Minibinder design against a protein kinase domain-containing protein

The starting design was a 63-residue helical minibinder that met its target, a protein kinase domain-containing protein, mainly through its first and third helices and nearby loops. All structures and outcomes here were computed, and none has been tested by experiment.

Target sequence: MEKLSVNGIEYEIKKLLGKGKGGYSYLAEKDGKEYVVKQIHHEPCSYYQFGNKIQSEINDYKRLSGIGIKMPVMIDVDVDNERIVKEFIDGKTIYDLVLEDNMQQDYIAQVESMCKLLYPANTNIDYFPTNFVVNNGEIFYIDYECNDYMEEWNFENWGIKYWSKTLDFLKYVDEHK

Starting design: MDFSKMTPEQVEATKARNIAAIMKKNQTDDPEYLEKKEKLTGEQLAILLQYVRFGVGDPSGLL

The predicted pose of the binder on its target:
């Protein structure tokens, strides 16, 4: 069973949850509890060149915590190994709910409520539906990435088209089978 | 975003905002990378920024 250490604390890796631009996110277990452990990576990409990814993640977490949207708590940060431990939010992503024809209008209302906190704080998040998990009817933003607000890239002008089976959503699904 | 419905001033402002957003995200001072982005049209910059921020779209051939 593979293990990752975070500040000298060992986590048992259960499976890979996903890979993004900045890291690999694993479902992990310690003392019978589940967590997400993110390993930052520095794999090359021709379209973007990253600075200090672990510090950016810490800064983004602090920024979103100050705004107060629902998201996983950051539990631990190991700067030397570039690893982050956060809460595991157990549930289906909005992306999966759309695919399965189980999307509900209430979830759109909940992200619109997040936007009422985000926009006055000059902030956008990654509104793509894989970044949102529903647990017991509550929606959580499960990433920390955020950027300065731009109307062109906000939820109603960009994100919402991926929260239903639009042509853009279906094209994405087809390209990522 | 629909550039055909924008004035030239709106196009340039949108382009400048998208360039600034890309540069802030990438945190690079590589002159060649900067020069390539300044050569892109507004539509090409929007494609690149969408990919950089959201992982959506196809930036092939832009850089």
């Amino acid at each position: 069973m593979e293990k990752l250490s975070v500040n000298g604390i060992e986590y048992e890796i259960k499976k890979l949850l996903g890979k993004g631009k900045g890291g690999y996110s694993y479902l992990a277990e310690k003392d019978g509890k589940e967590y997400v452990v993110k390993q930052i990576h520095h794999e090359p990409c021709s379209y973007y060149q990253f600075g200090n990814k672990i510090q950016s993640e810490i800064n983004d977490y602090k920024r979103l915590s100050g705004i107060g949207i629902k998201m996983p708590v950051m539990i631990d940060v190991d700067v030397d190994n570039e690893r982050i431990v956060k809460e595991f939010i157990d549930g289906k992503t909005i992306y999966d709910l759309v695919l399965e024809d189980n999307m509900q209008q209430d979830y759109i209302a909940q992200v619109e409520s997040m936007c009422k906190l985000l926009y006055p704080a000059n902030t956008n998040i990654d509104y793509f539906p894989t970044n949102f998990v529903v647990n017991n009817g509550e929606i959580f933003y499960i990433d920390y990435e955020c950027n300065d607000y731009m109307e062109e890239w906000n939820f109603e002008n960009w994100g919402i088209k991926y929260w239903s089976k639009t042509l853009d959503f279906l094209k994405y699904v087809d390209e990522h089978k | 975003m629909d550039f055909s419905k924008m004035t030239p001033e709106q196009v340039e402002a949108t382009k400048a905002r998208n360039i600034a957003a890309i540069m802030k995200k990438n945190q690079t001072d590589d002159p060649e990378y900067l020069e390539k982005k300044e050569k892109l049209t507004g539509e090409q910059l929007a494609i690149l920024l969408q990919y950089v921020r959201f992982g959506v779209g196809d930036p092939s051939g832009l850089l």

The binder's first helix formed salt bridges with target E145, D148 and E152, while its third helix and tail lay against an aromatic patch that included target W153 and W158. Residues from several parts of the binder met the target loop around Y47. Each round made one swap in the working design, the best design up to that point, and was compared with it.

Round 1. Y33K replaced a tyrosine in the binder's second helix that lay against target Y47 and hydrogen-bonded to its backbone. The variant was far less likely to bind, by the model, and was dropped. It had no reliable pose, so its contacts could not be read. The ring may have supported the interface, the binder's own fold, or both.

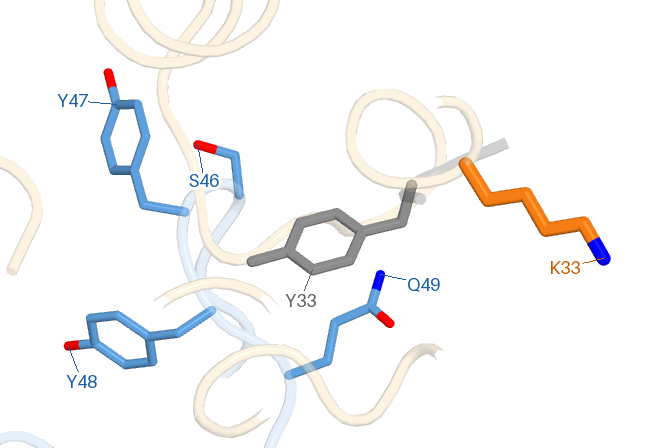
Y33K laid onto the earlier design's pose near target Y47 and Y48, with the old side chain gray, the new one orange and target residues blue. Throughout, dashed lines are the polar contacts of just the one model drawn; the description keeps to bonds found in a majority of the models.

Round 2. N18Y changed a first-helix asparagine that hydrogen-bonded to target W153. Predicted affinity increased greatly, and the variant became the working design. The tyrosine packed against target M150, E152 and W153 and hydrogen-bonded to E152, probably covering surface that asparagine was too small to reach. Elsewhere, binder Q27 gained hydrogen bonds to target S56 and the N52 backbone, while binder N26 lost its bond to the Q49 backbone.

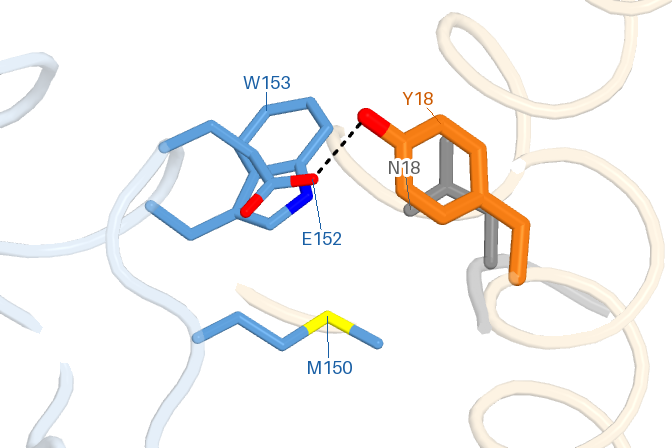
N18Y beside target M150, E152 and W153.

Round 3. R53W swapped a third-helix arginine that rested on target N147 and hydrogen-bonded to the D148 backbone. This was predicted to strengthen binding, and it was carried forward alongside N18Y. The tryptophan hydrogen-bonded to target N147 and packed against N147, M150 and W153, while binder Y18 gained a hydrogen bond to W153. The indole likely suited this partly nonpolar patch because it offered a broad face while still donating a hydrogen bond.

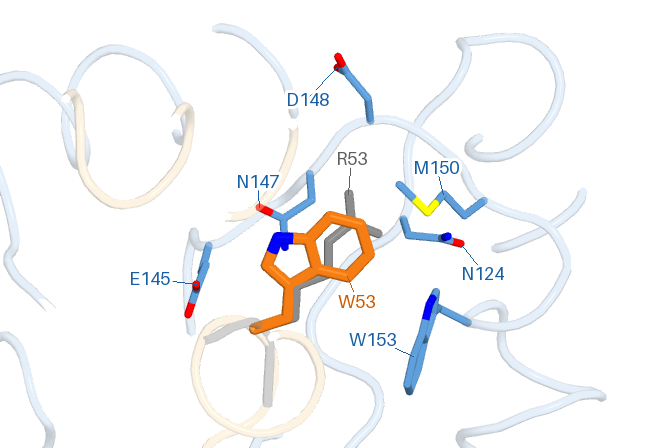
R53W with target N147, D148, M150 and W153.

Round 4. Y18K put lysine in place of the binder tyrosine that covered target M150, E152 and W153 and hydrogen-bonded to the latter two. It scored far below the working design, so tyrosine stayed. Lysine formed a salt bridge with E152, but the ring's contacts were gone and binder R17 lost its own bridge to E152. Since asparagine had also done much worse than tyrosine, this position seemed to need broad packing more than polarity or charge alone.

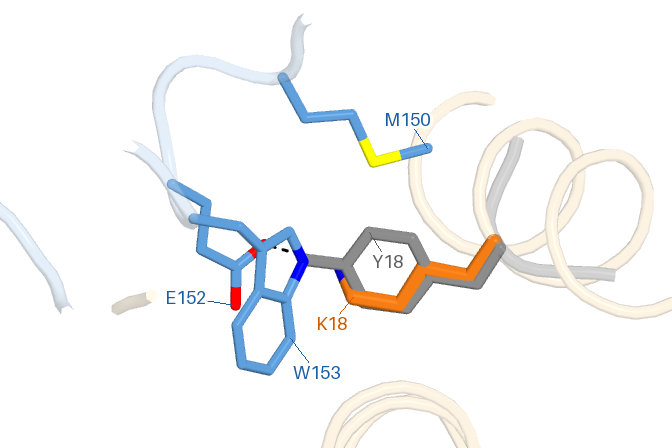
Y18K near target M150, E152 and W153.

Round 5. F54W enlarged a third-helix ring that sat against target D126, W153 and W158. Predicted affinity decreased, and the swap was not kept. The tryptophan still met D126 and W158 and reached target N124, I125 and N147, but left W153. Binder Y18 also lost its hydrogen bond to W153, and binder V56 lost contact with target Y162. The larger ring probably unsettled a cluster that phenylalanine already fitted.

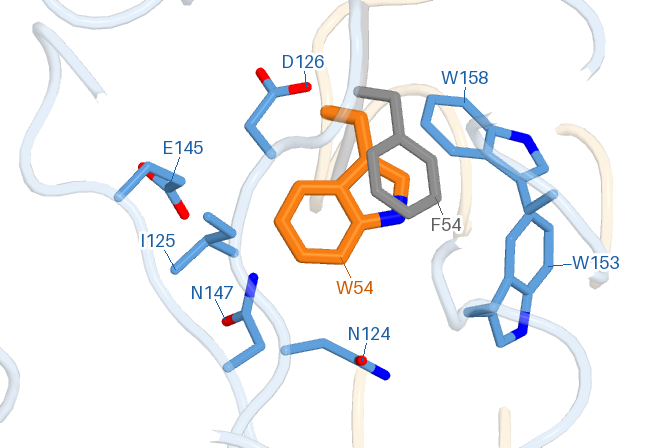
F54W among target N124, D126, N147, W153 and W158.

Round 6. M1V changed the binder's first residue, which leaned on target E152. Predicted binding was about the same, and methionine was retained. Valine touched E152 as well, suggesting that this contact at the chain's end did not depend on a long side chain.

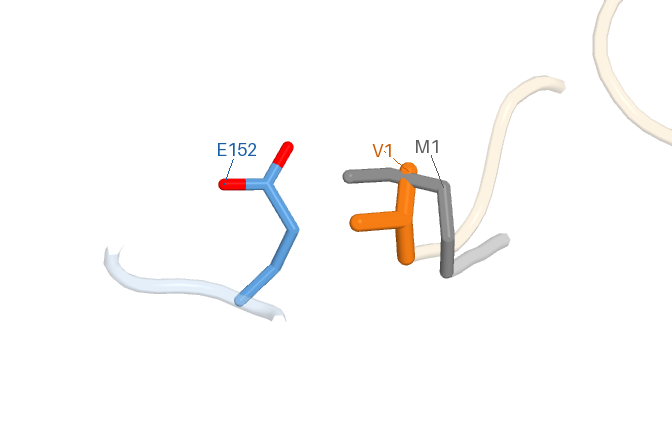
M1V next to target E152.

Round 7. G55N added a side chain just after the binder's third helix, where glycine only grazed target K21 and Y172. The variant scored level with the working design and was set aside. Asparagine packed against K21, while binder V56 lost contact with target Y162, so a small gain may have offset a small loss.

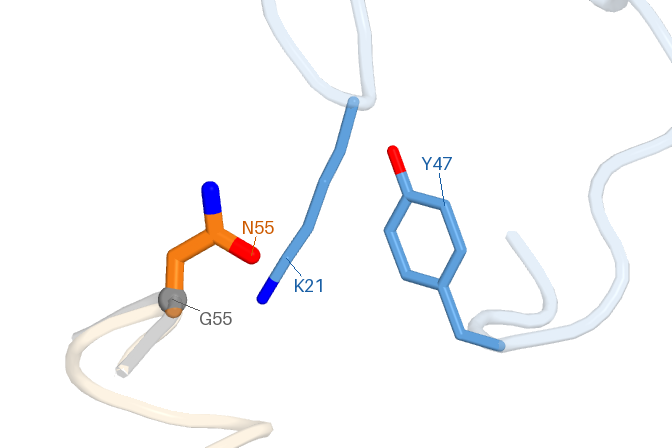
G55N near target K21 and Y47.

Round 8. K25Q removed the charge from a first-helix residue that formed a salt bridge with target E145 and a hydrogen bond with N147. Predicted affinity was essentially unchanged, and lysine stayed. Glutamine hydrogen-bonded to E145, and binder K24 came close to the like-charged target R63. A neutral polar partner for E145 appeared to serve about as well as a charged one.

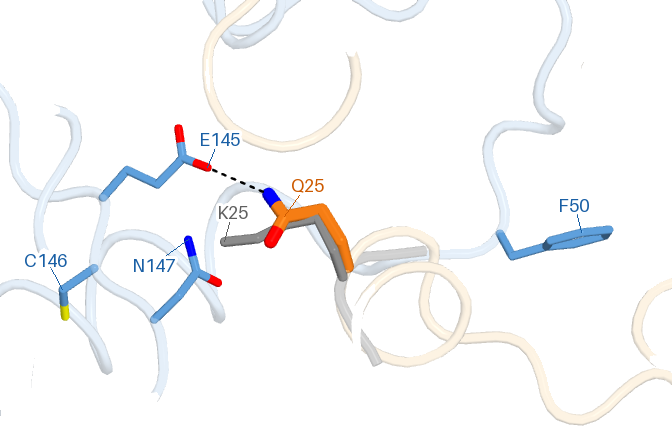
K25Q with target E145 and N147.

Round 9. K24Y replaced the neighboring binder lysine, which formed a salt bridge with target D148. The swap was predicted to weaken binding and was discarded. Tyrosine found no lasting contact with the target, so the likely cost was a charge pair lost with nothing in return.

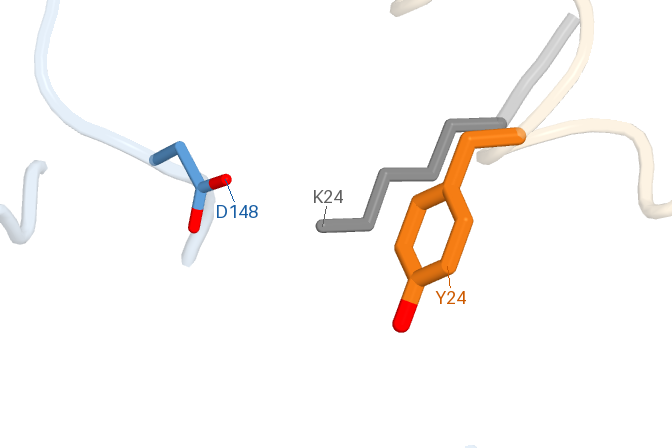
K24Y opposite target D148.

Round 10. G55A added a methyl group to the binder glycine that brushed target K21 and Y172. The model rated it about as likely to bind as the working design, which kept glycine. Alanine likewise only skimmed those residues. Together with G55N, this suggested a position that tolerated small side chains without profiting from them.

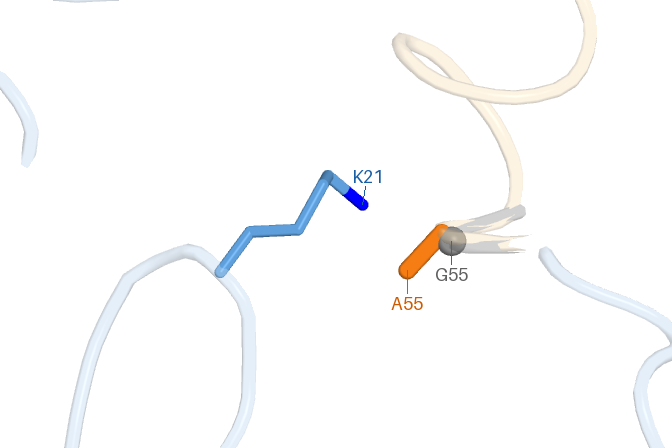
G55A beside target K21.

Round 11. A21V introduced a branched side chain into the binder's first helix, where alanine lay just within reach of target M150. It scored below the working design and was not adopted. Valine made no better contact with M150, and binder Y18 stopped packing against target E152. The added bulk may have nudged the tyrosine, which sat one helical turn away.

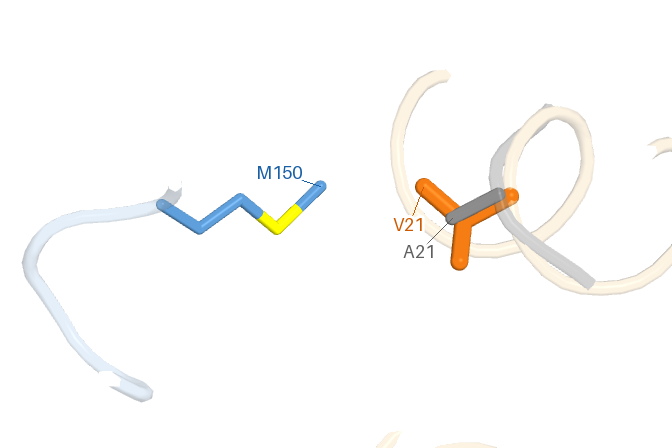
A21V facing target M150.

Round 12. A21L placed a longer side chain at the same binder position, again replacing the alanine at the edge of target M150. Predicted affinity decreased sharply, and alanine remained. Leucine did pack against M150, as did binder R17, but R17 lost its salt bridge to target E152 and binder Y18 no longer packed against E152. Leucine favors helices, so crowding explained the two swaps here better than helix preference: the larger the residue, the greater the predicted cost.

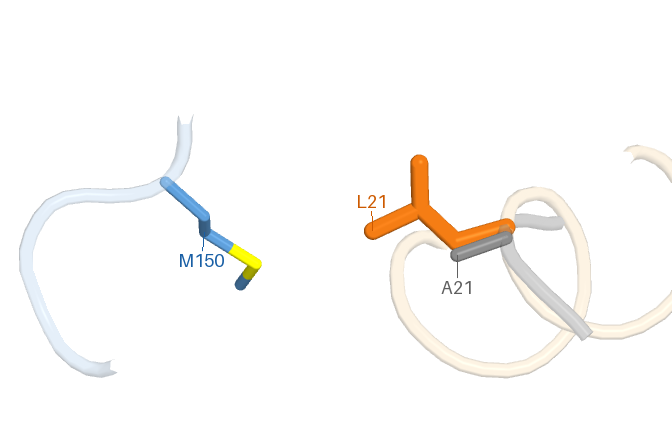
A21L facing target M150.

Round 13. L63Y changed the binder's C-terminal leucine, which lay against target S46 and Y47. Predicted binding hardly moved, and leucine was kept. Tyrosine covered the same residues, so an aromatic ring apparently offered nothing beyond what leucine already supplied.

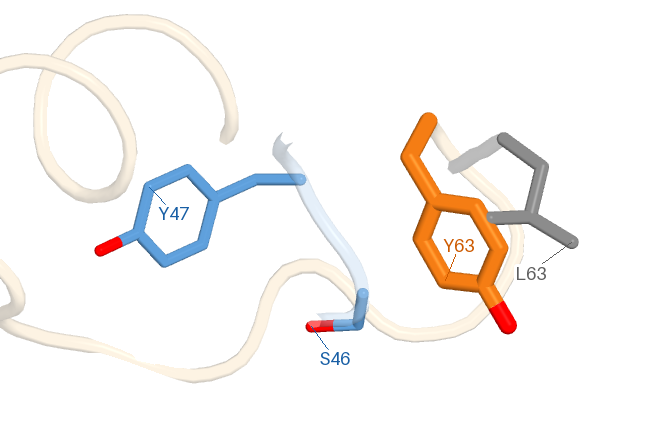
L63Y with target S46 and Y47.

Round 14. N26Q lengthened an amide side chain at the end of the binder's first helix, where asparagine rested on target Q49. The variant scored on a par with the working design and was not carried forward. Glutamine hydrogen-bonded to the backbone of target Y47 instead, apparently trading one loop contact for another of similar worth.

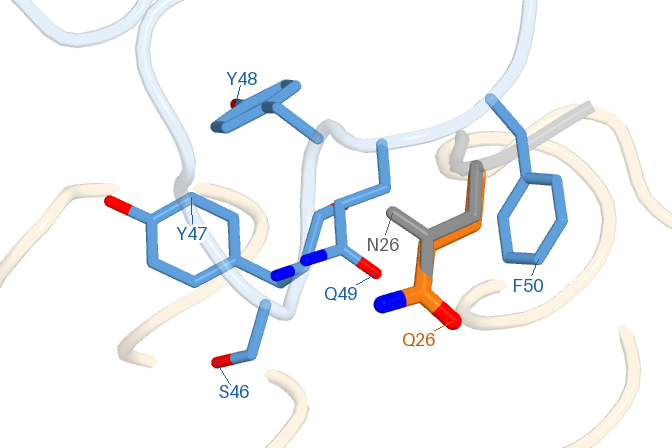
N26Q along the target loop from S46 to F50.

Round 15. Q27Y replaced a binder loop glutamine that packed against target G51 and hydrogen-bonded to S56 and the N52 backbone. The variant was less likely to bind, by the model, so glutamine stayed. Tyrosine still touched G51 and made a backbone-to-backbone hydrogen bond with target Q49, and binder Y33 regained a bond to the target Y47 backbone. These probably did not make up for losing the glutamine's bonds.

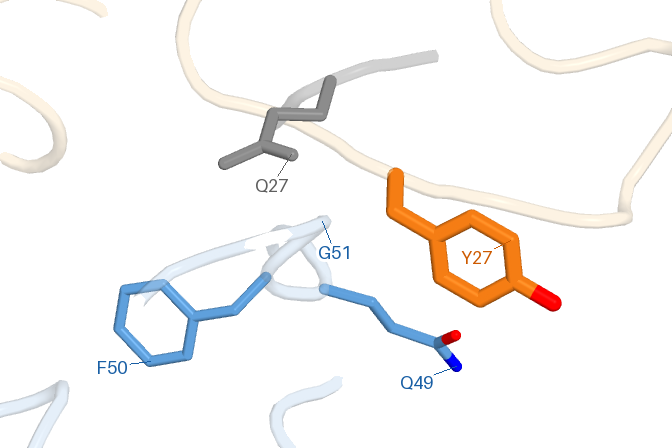
Q27Y near target Q49, F50 and G51, with the old binder laid onto the new pose.

Round 16. Y51F removed the hydroxyl from a third-helix tyrosine that packed against target Y47. Predicted affinity held about steady, and the swap was not kept. Phenylalanine made the same contact, suggesting that the hydroxyl contributed little.

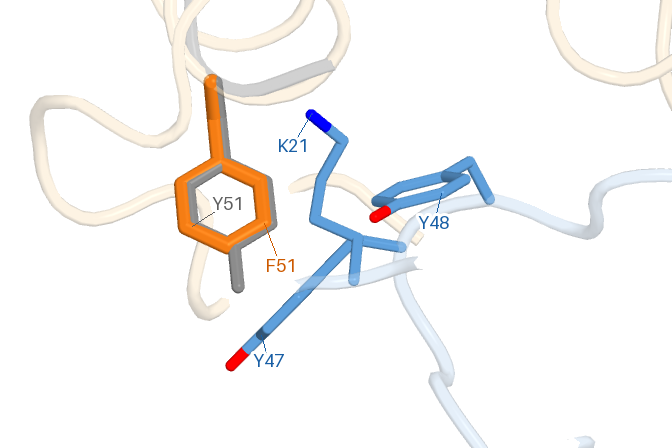
Y51F near target Y47 and Y48.

The best design overall carried N18Y and R53W. It scored far above the starting design, and its interface was modelled with confidence.

Final design: MDFSKMTPEQVEATKARYIAAIMKKNQTDDPEYLEKKEKLTGEQLAILLQYVWFGVGDPSGLL

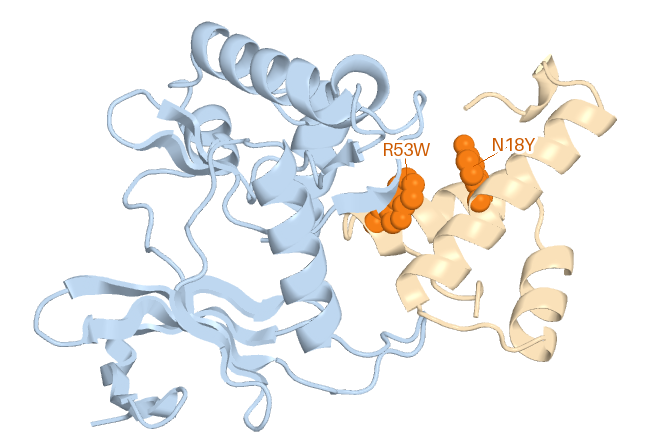
The final complex, with the target pale blue, the binder pale orange and the side chains that differ from the start shown as orange spheres.

For this target, the predictions favored covering M150 and W153 with aromatic side chains that could also hydrogen-bond: tyrosine at binder position 18 and tryptophan at 53. Beside them, phenylalanine was preferred to tryptophan at 54, and a small alanine at 21. Binder A46, L49 and Q50 also lay against target W153, and V56 sat among target F128, W158, Y162 and Y172, though none of these binder positions was varied.

Around that core, the predictions favored binder K24 opposite target D148, Q27 for hydrogen bonds to target N52 and S56, and an undisturbed bridge from binder R17 to target E152. Binder Y33 was best left alone, although it had no steady target contact in the final model. Binder positions 1, 25, 26, 51, 55 and 63 tolerated the swaps tried without a predicted gain. The changes to avoid were lysine at 18 or 33, tyrosine at 24 or 27, and extra bulk at 21 or 54, where new contacts tended to come at the expense of existing ones.